The target is a PqqD family protein from Bacillota, possibly a single domain of it.

Target sequence: MIKKKGTFVLRQLMEDFILIPCGKTAETVNQVLTLSETAAFIYERAESAKTAEQLVRLVSREYQVDEEDVREDVEEILETLKTAGILEETEEKA

Starting binder sequence: GKEIEFEFEEELDPDGEPVFFLRATKKGKGELLVVRVSEDAPYFIFVLADKKEKAIEFVPLEEALKAFKKYLKLLQ

This is the structural model for those sequences.
Amino acid sequence: MIKKKGTFVLRQLMEDFILIPCGKTAETVNQVLTLSETAAFIYERAESAKTAEQLVRLVSREYQVDEEDVREDVEEILETLKTAGILEETEEKA
Amino acid sequence: GKEIEFEFEEELDPDGEPVFFLRATKKGKGELLVVRVSEDAPYFIFVLADKKEKAIEFVPLEEALKAFKKYLKLLQ
Repeated sequence: MIKKKGTFVLRQLMEDFILIPCGKTAETVNQVLTLSETAAFIYERAESAKTAEQLVRLVSREYQVDEEDVREDVEEILETLKTAGILEETEEKA
Repeated sequence: GKEIEFEFEEELDPDGEPVFFLRATKKGKGELLVVRVSEDAPYFIFVLADKKEKAIEFVPLEEALKAFKKYLKLLQ
């Protein structure tokens, strides 16, 4: 199961997407995070999708690309977001 | 084409607190975004001019408004 960490709002600024810390998160995170369009799409849907496989399906349908063609990109984006500390994976799904 | 367009937006964060956005856009030059994340929280100021991105971290409201006016003049 994928869970969002911290409180952020997402906004597009020109070609970029930015995560802006809010509430208590803004007291400890003092910078914004820039996401690609696809990463922003994934971030917004990560909790409801719960799994990397479901996110691959959602990206595939949104961009009309085969699941095989986007799987590696989705997994890489998820790893990046987890390393940045804004997503986490829990064992509850397993 | 070269006029500055302003947009005010309001959104609830995941915890239900209001977040306010003031956006100024000049096509072909850049965008300015001011964010207020709570009544007492710092503001963020972002300037994208000529494809350069600049972020101003946590500042009091008065400083955010001064920066906004400064960058708005540069955007013109």

All structures and binding effects here are computational predictions, not experimental measurements.

## Positions 31 and 58

The binder's Glu31 lies against target Leu13 and Met14, hydrogen-bonding to the Met14 backbone, and its Phe58 touches target Asn30. What happens with leucine in place of Glu31 and asparagine in place of Phe58?

Prediction: Predicted affinity decreases sharply, and the mutant finds no reliable placement. Losing either the hydrogen bond or the ring could be responsible. The starting design remains the parent, the design each mutant is built from and compared with.

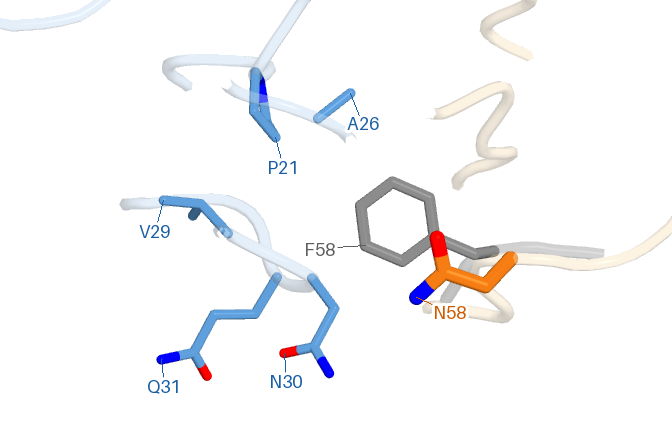
Asparagine at 58 near target Asn30 and Gln31, overlaid on the parent's pose, with the old side chain gray, the new orange and target residues blue. These views use one predicted model apiece and draw its polar contacts as dashes; the text counts only contacts that most of the models share.

## Positions 11 and 57

The binder's Glu11 forms a salt bridge with target Arg11, while its Glu57 has no lasting contact. What does threonine in place of each do?

Prediction: The pair is predicted to improve binding, and this mutant becomes the parent. Thr11 only grazes the arginine and Thr57 stays clear, but binder Phe21 and Lys54 gain contacts with target Ile20 and Ile18, respectively. Threonine suits strands and may help the sheet settle.

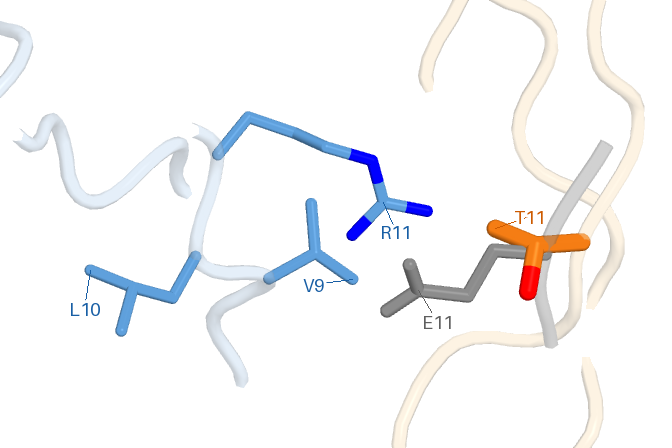
Threonine at 11 beside target Val9, Leu10 and Arg11.

## Positions 21 and 58

Binder Phe21 covers target Val9, Arg11 and Ile20, and binder Phe58 meets target Asn30 and Gln31. How do histidine in place of Phe21 and tyrosine in place of Phe58 fare?

Prediction: Predicted affinity decreases steeply, so the parent stays. His21 keeps only the arginine, and Tyr58 only the asparagine. A smaller, polar ring probably suits the hydrophobic patch under position 21 poorly.

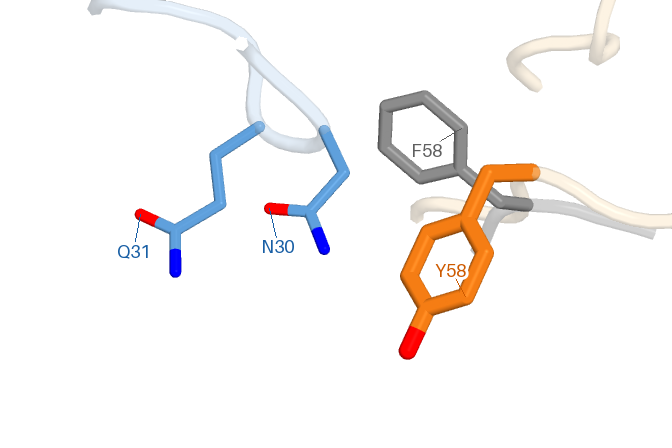
Tyrosine at 58 with target Asn30 and Gln31.

## Positions 43 and 58

Binder Tyr43 brushes target Ala26. What follows from lysine in place of Tyr43, with glutamine in place of Phe58, the ring on target Asn30 and Gln31?

Prediction: These changes are predicted to impair binding and are dropped. Lys43 just reaches target Glu27, and Gln58 skims target Ala26 and Glu27. Such glancing polar contacts seem a poor substitute for ring packing.

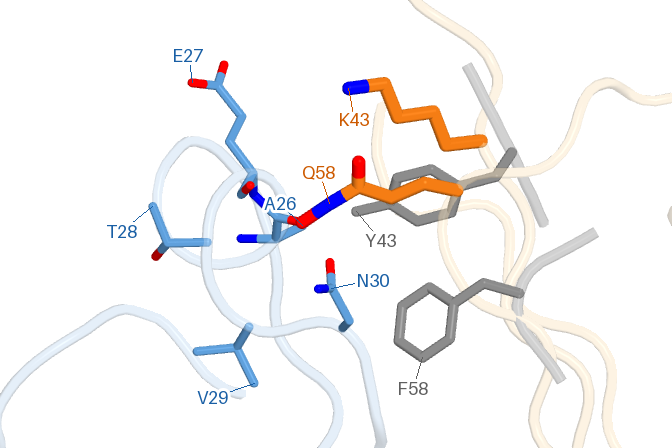
Lysine at 43 and glutamine at 58 near target Ala26 and Glu27, with the parent overlaid on the new pose.

## Positions 21 and 35

Binder Val35 rests on target Ile20, which binder Phe21 touches along with Val9 and Arg11. What about leucine in place of Phe21 and isoleucine in place of Val35?

Prediction: A large decrease in predicted affinity leaves the parent in place. Ile35 keeps its contact, but Leu21, like histidine, reaches only target Arg11. Hydrophobicity alone may not replace the broad phenyl ring.

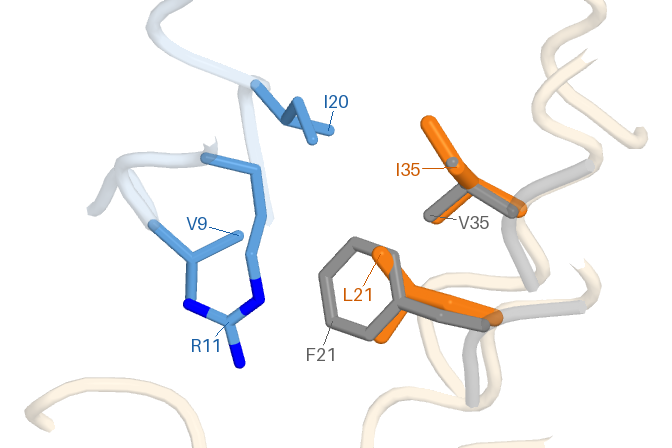
Leucine at 21 and isoleucine at 35 with target Val9, Arg11 and Ile20.

## Positions 15 and 31

In a binder loop, Asp15 hydrogen-bonds to target Thr7. What is the effect of glutamate in place of Asp15, plus alanine in place of Glu31, the partner of target Leu13 and Met14?

Prediction: The mutant is predicted to impair binding severely and is set aside. Its position on the target is uncertain. Alanine cannot make the side-chain hydrogen bond, and the longer glutamate may overshoot the threonine.

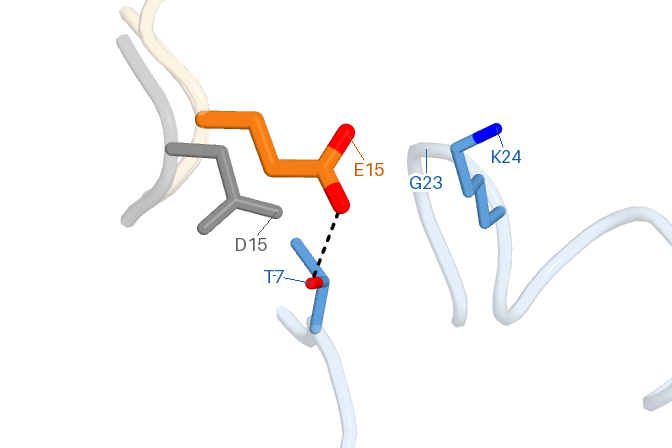
Glutamate at 15 near target Thr7, Gly23 and Lys24.

## Positions 35 and 58

Binder Val35 sits on target Ile20, and binder Phe58 on target Asn30 and Gln31. How does tyrosine in place of Val35 combine with glutamine in place of Phe58?

Prediction: Predicted affinity decreases greatly, and neither change is kept. Tyr35 still meets target Ile20, and Gln58 hydrogen-bonds to the backbone of target Ala26, but packing on target Thr7, Val9 and Leu13 thins. The bulky tyrosine may push the surfaces apart.

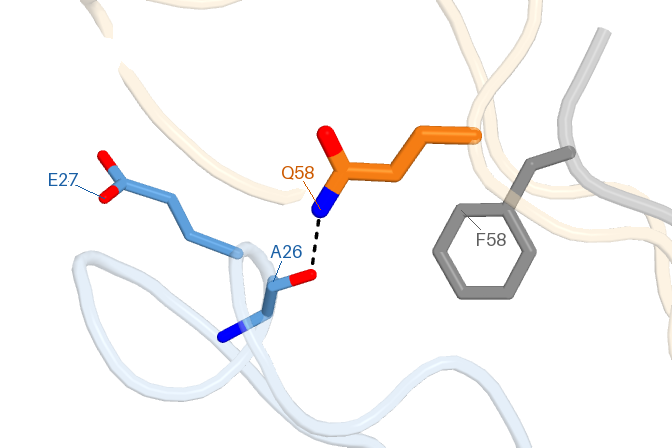
Glutamine at 58 by target Ala26 and Glu27, with the parent overlaid on the new pose.

## Positions 9 and 58

Binder Glu9 forms a salt bridge with target Arg11. What comes of aspartate in place of Glu9 and tyrosine in place of Phe58, over target Asn30 and Gln31?

Prediction: Predicted affinity decreases, and the parent stands. Asp9 keeps the bridge and Tyr58 adds backbone hydrogen bonds to both loop residues, while binder Asp15 loses packing on target Thr7. These contacts do not readily explain the decline.

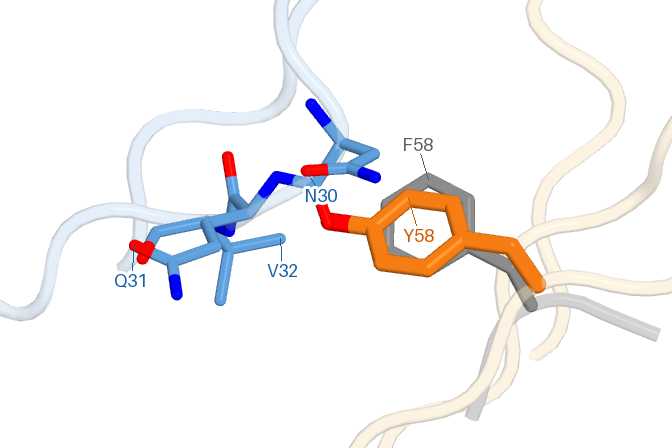
Tyrosine at 58 against target Asn30, Gln31 and Val32.

## Positions 23 and 31

Binder Arg23 and Glu31 hydrogen-bond to the target backbone at Gln12 and Met14, respectively. What happens with glutamate in place of Arg23 and phenylalanine in place of Glu31?

Prediction: Together they are predicted to impair binding heavily and are discarded. No dependable pose emerges, plausibly because neither new side chain can reproduce the old backbone bond.

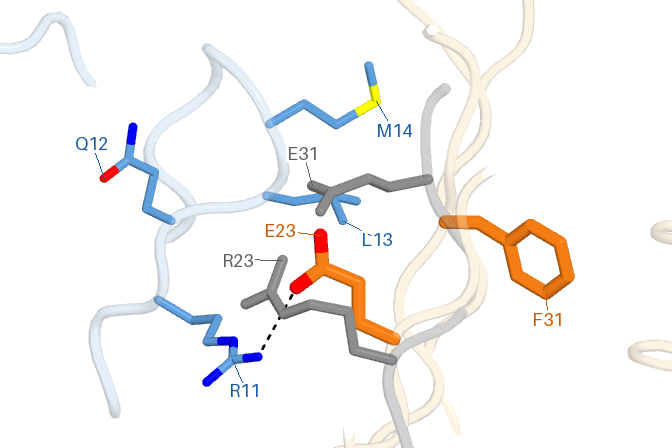
Glutamate at 23 and phenylalanine at 31 near target Arg11 through Met14.

## Positions 43 and 53

Binder Tyr43 grazes target Ala26, and the loop residue Glu53 makes no steady contact. What do phenylalanine in place of Tyr43 and glycine in place of Glu53 do?

Prediction: Predicted affinity is essentially unchanged, so the parent is retained. Phe43 grazes the same alanine and Gly53 stays clear, suggesting that neither the hydroxyl nor the acid matters much.

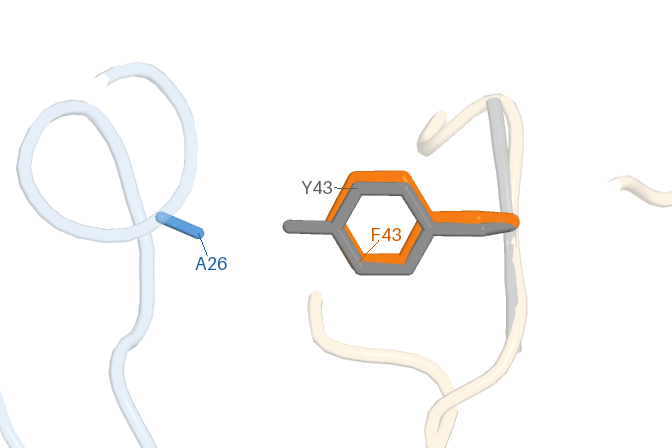
Phenylalanine at 43 beside target Ala26.

## Positions 9 and 31

Binder Glu9 pairs with target Arg11, and binder Glu31 engages target Leu13 and Met14. What if aspartate stands in place of each?

Prediction: Predicted affinity decreases sharply, and both glutamates stay. The salt bridge, packing and backbone hydrogen bond all survive, leaving no obvious cause. Shorter side chains may make them with poorer geometry.

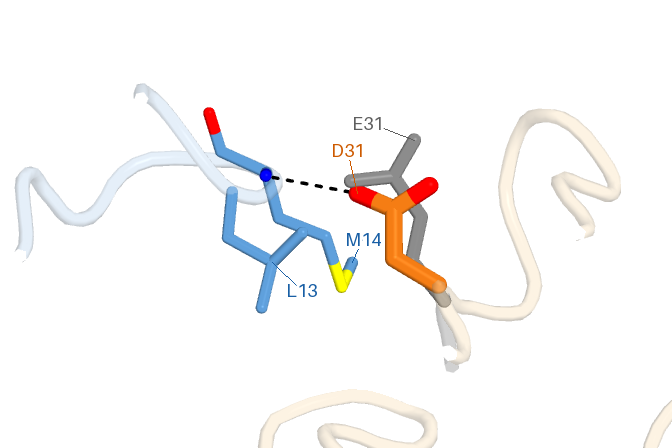
Aspartate at 31 with target Leu13 and Met14.

## Positions 15 and 31 again

Binder Asp15 bonds to target Thr7, and binder Glu31 to the backbone of target Met14. How does glutamate in place of Asp15 fare alongside tyrosine in place of Glu31?

Prediction: This mutant is predicted to impair binding greatly and is not kept. Its placement is unreliable, as with alanine at 31, but the shared Glu15 prevents blaming position 31 alone.

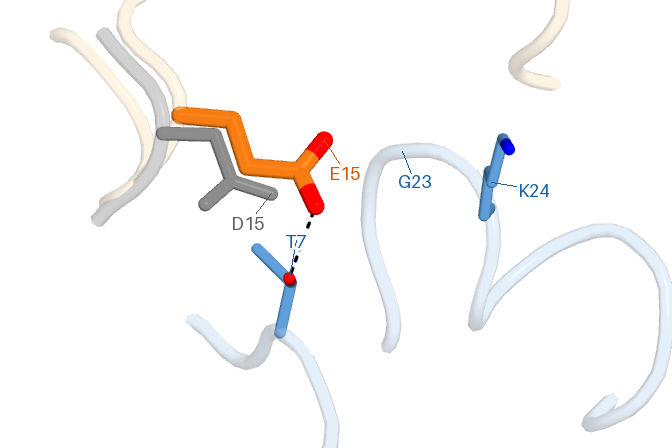
Glutamate at 15 with target Thr7, Gly23 and Lys24.

## Positions 47 and 54

Binder Val47 touches target Leu13 and Ile18. Binder Lys54 forms a salt bridge with target Asp16 and lies against Ile18 and Thr34. What does isoleucine in place of both do?

Prediction: Predicted affinity increases, making this the new parent. Ile47 contacts target Leu13, and Ile54 packs against target Asp16 and Ile18. Branched hydrophobic side chains on these neighbouring strands may suit the patch well enough to outweigh the lost salt bridge.

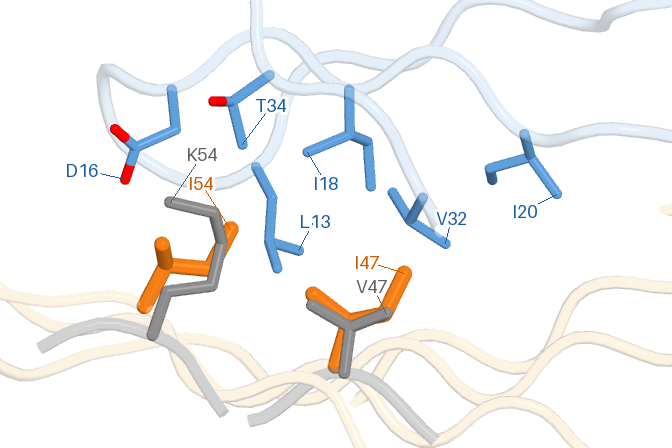
Isoleucines at 47 and 54 among target Leu13, Asp16 and Ile18.

## Positions 47 and 49

Binder Ile47 and Ala49 both touch target Leu13, and Ala49 also meets Met14. What results from lysine in place of Ile47 and arginine in place of Ala49?

Prediction: The changes are predicted to impair binding, so the parent holds. Lys47 reaches target Leu13 and Met14 and forms a salt bridge with Asp16, while Arg49 keeps only Met14. Placing charges on this hydrophobic surface probably costs more than the bridge returns.

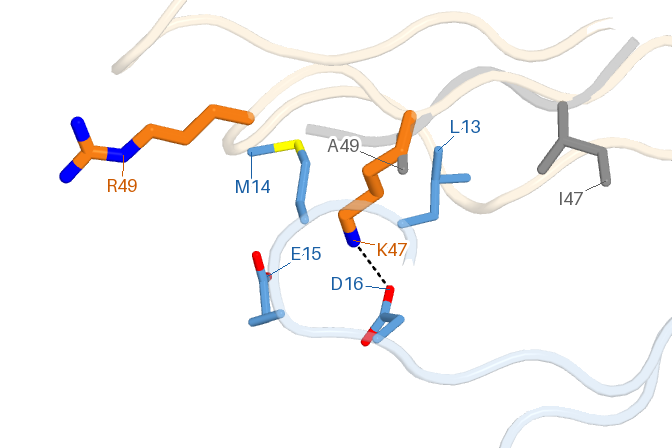
Lysine at 47 and arginine at 49 near target Leu13, Met14 and Asp16, with the parent overlaid on the new pose.

## Positions 9 and 56

Binder Ile56 rests on target Val32. What happens with phenylalanine in place of Ile56 and aspartate in place of Glu9, the partner of target Arg11?

Prediction: A steep decrease in predicted affinity rules this mutant out. Asp9 keeps the bridge and Phe56 adds target Gln31, but binder Ile47 leaves target Leu13. The ring may crowd the interface, though Asp9 could also contribute.

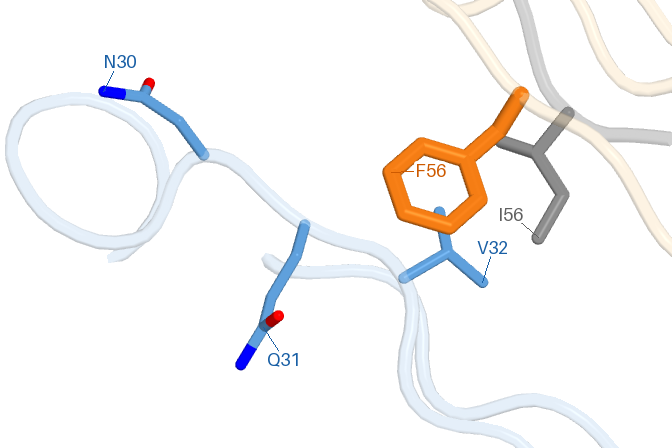
Phenylalanine at 56 with target Asn30, Gln31 and Val32.

## Positions 44 and 56

Binder Phe44 touched target Ile20, Pro21 and Val32 at the start but has no steady contact in the parent. What about leucine in place of Phe44 and alanine in place of Ile56, on target Val32?

Prediction: The mutant is predicted to improve binding and becomes the parent. Leu44 stays clear and Ala56 keeps target Val32, which binder Phe58 now reaches too. Binder Leu33 gains target Arg11. Less bulk at 56 may allow a closer fit, although the two changes cannot be separated.

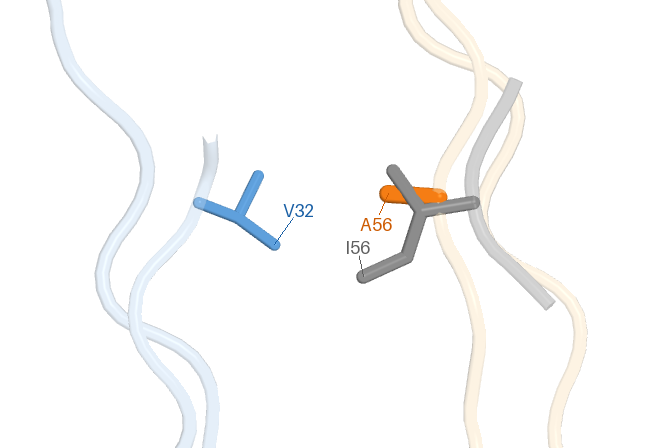
Alanine at 56 against target Val32.

## Positions 37 and 51

In the binder's loops, Val37 contacts target Cys22 and Lys51 brushes target Met14. How do glycine in place of Val37 and glutamate in place of Lys51 fare?

Prediction: Predicted affinity decreases greatly, and the parent is kept. Glu51 still brushes the methionine, but Gly37 loses the cysteine. Removing the valine probably leaves a gap and loosens the loop.

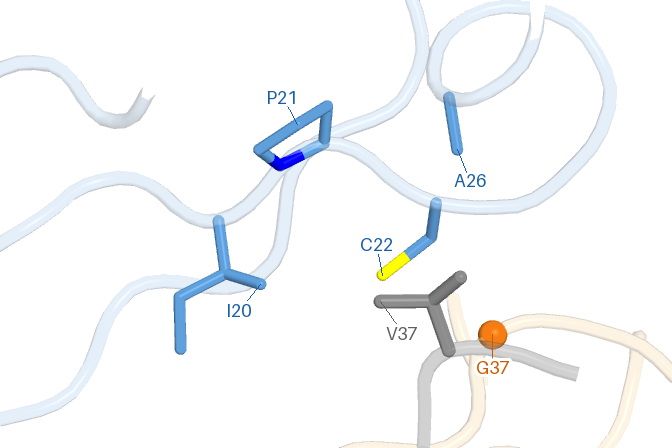
Glycine at 37 near target Ile20, Pro21 and Cys22.

## Positions 14 and 51

Binder Pro14 lies against target Thr7 and Phe8. What follows from histidine in place of Pro14 and glycine in place of Lys51, at the fringe of target Met14?

Prediction: These changes are predicted to impair binding severely and are left out. The mutant cannot be placed with confidence, perhaps because both loops become more flexible.

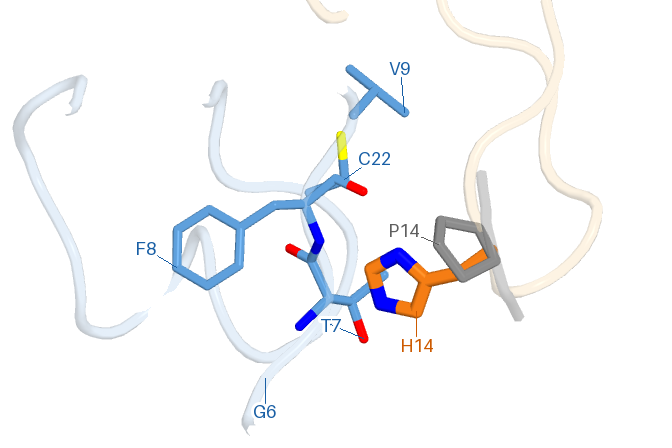
Histidine at 14 near target Thr7 and Phe8, overlaid on the parent's pose.

## What the predictions favor

The best design carries Thr11, Leu44, Ile47, Ile54, Ala56 and Thr57. Its interface is confidently modelled, and its predicted affinity is far above that of the starting design.

Final binder sequence: GKEIEFEFEETLDPDGEPVFFLRATKKGKGELLVVRVSEDAPYLIFILADKKEIAATFVPLEEALKAFKKYLKLLQ

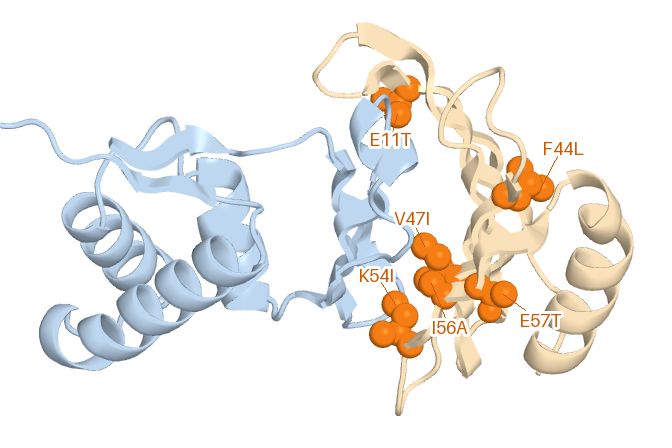
The final complex, with the target pale blue, the binder pale orange and side chains that differ from the start as orange spheres.

The predictions favor hydrophobic cover for the target's strands: binder Phe21 over target Val9 and Arg11, binder Leu33, Val35, Ile47 and Ile54 across target Leu13, Ile18 and Ile20, and binder Val37 on target Cys22. Small alanines suit binder positions 49 and 56, with Phe58 spanning target Asn30 to Val32.

Around this core, they favor keeping binder Glu9 paired with target Arg11, binder Arg23 and Glu31 bonded to the target backbone, and binder Pro14 and Asp15 at target Thr7. They disfavor shortening the two glutamates, replacing Phe21 or Phe58, adding charge at 47 and 49, or putting large rings at 35 and 56. Since every mutant carries two changes, these preferences for single positions remain inferences.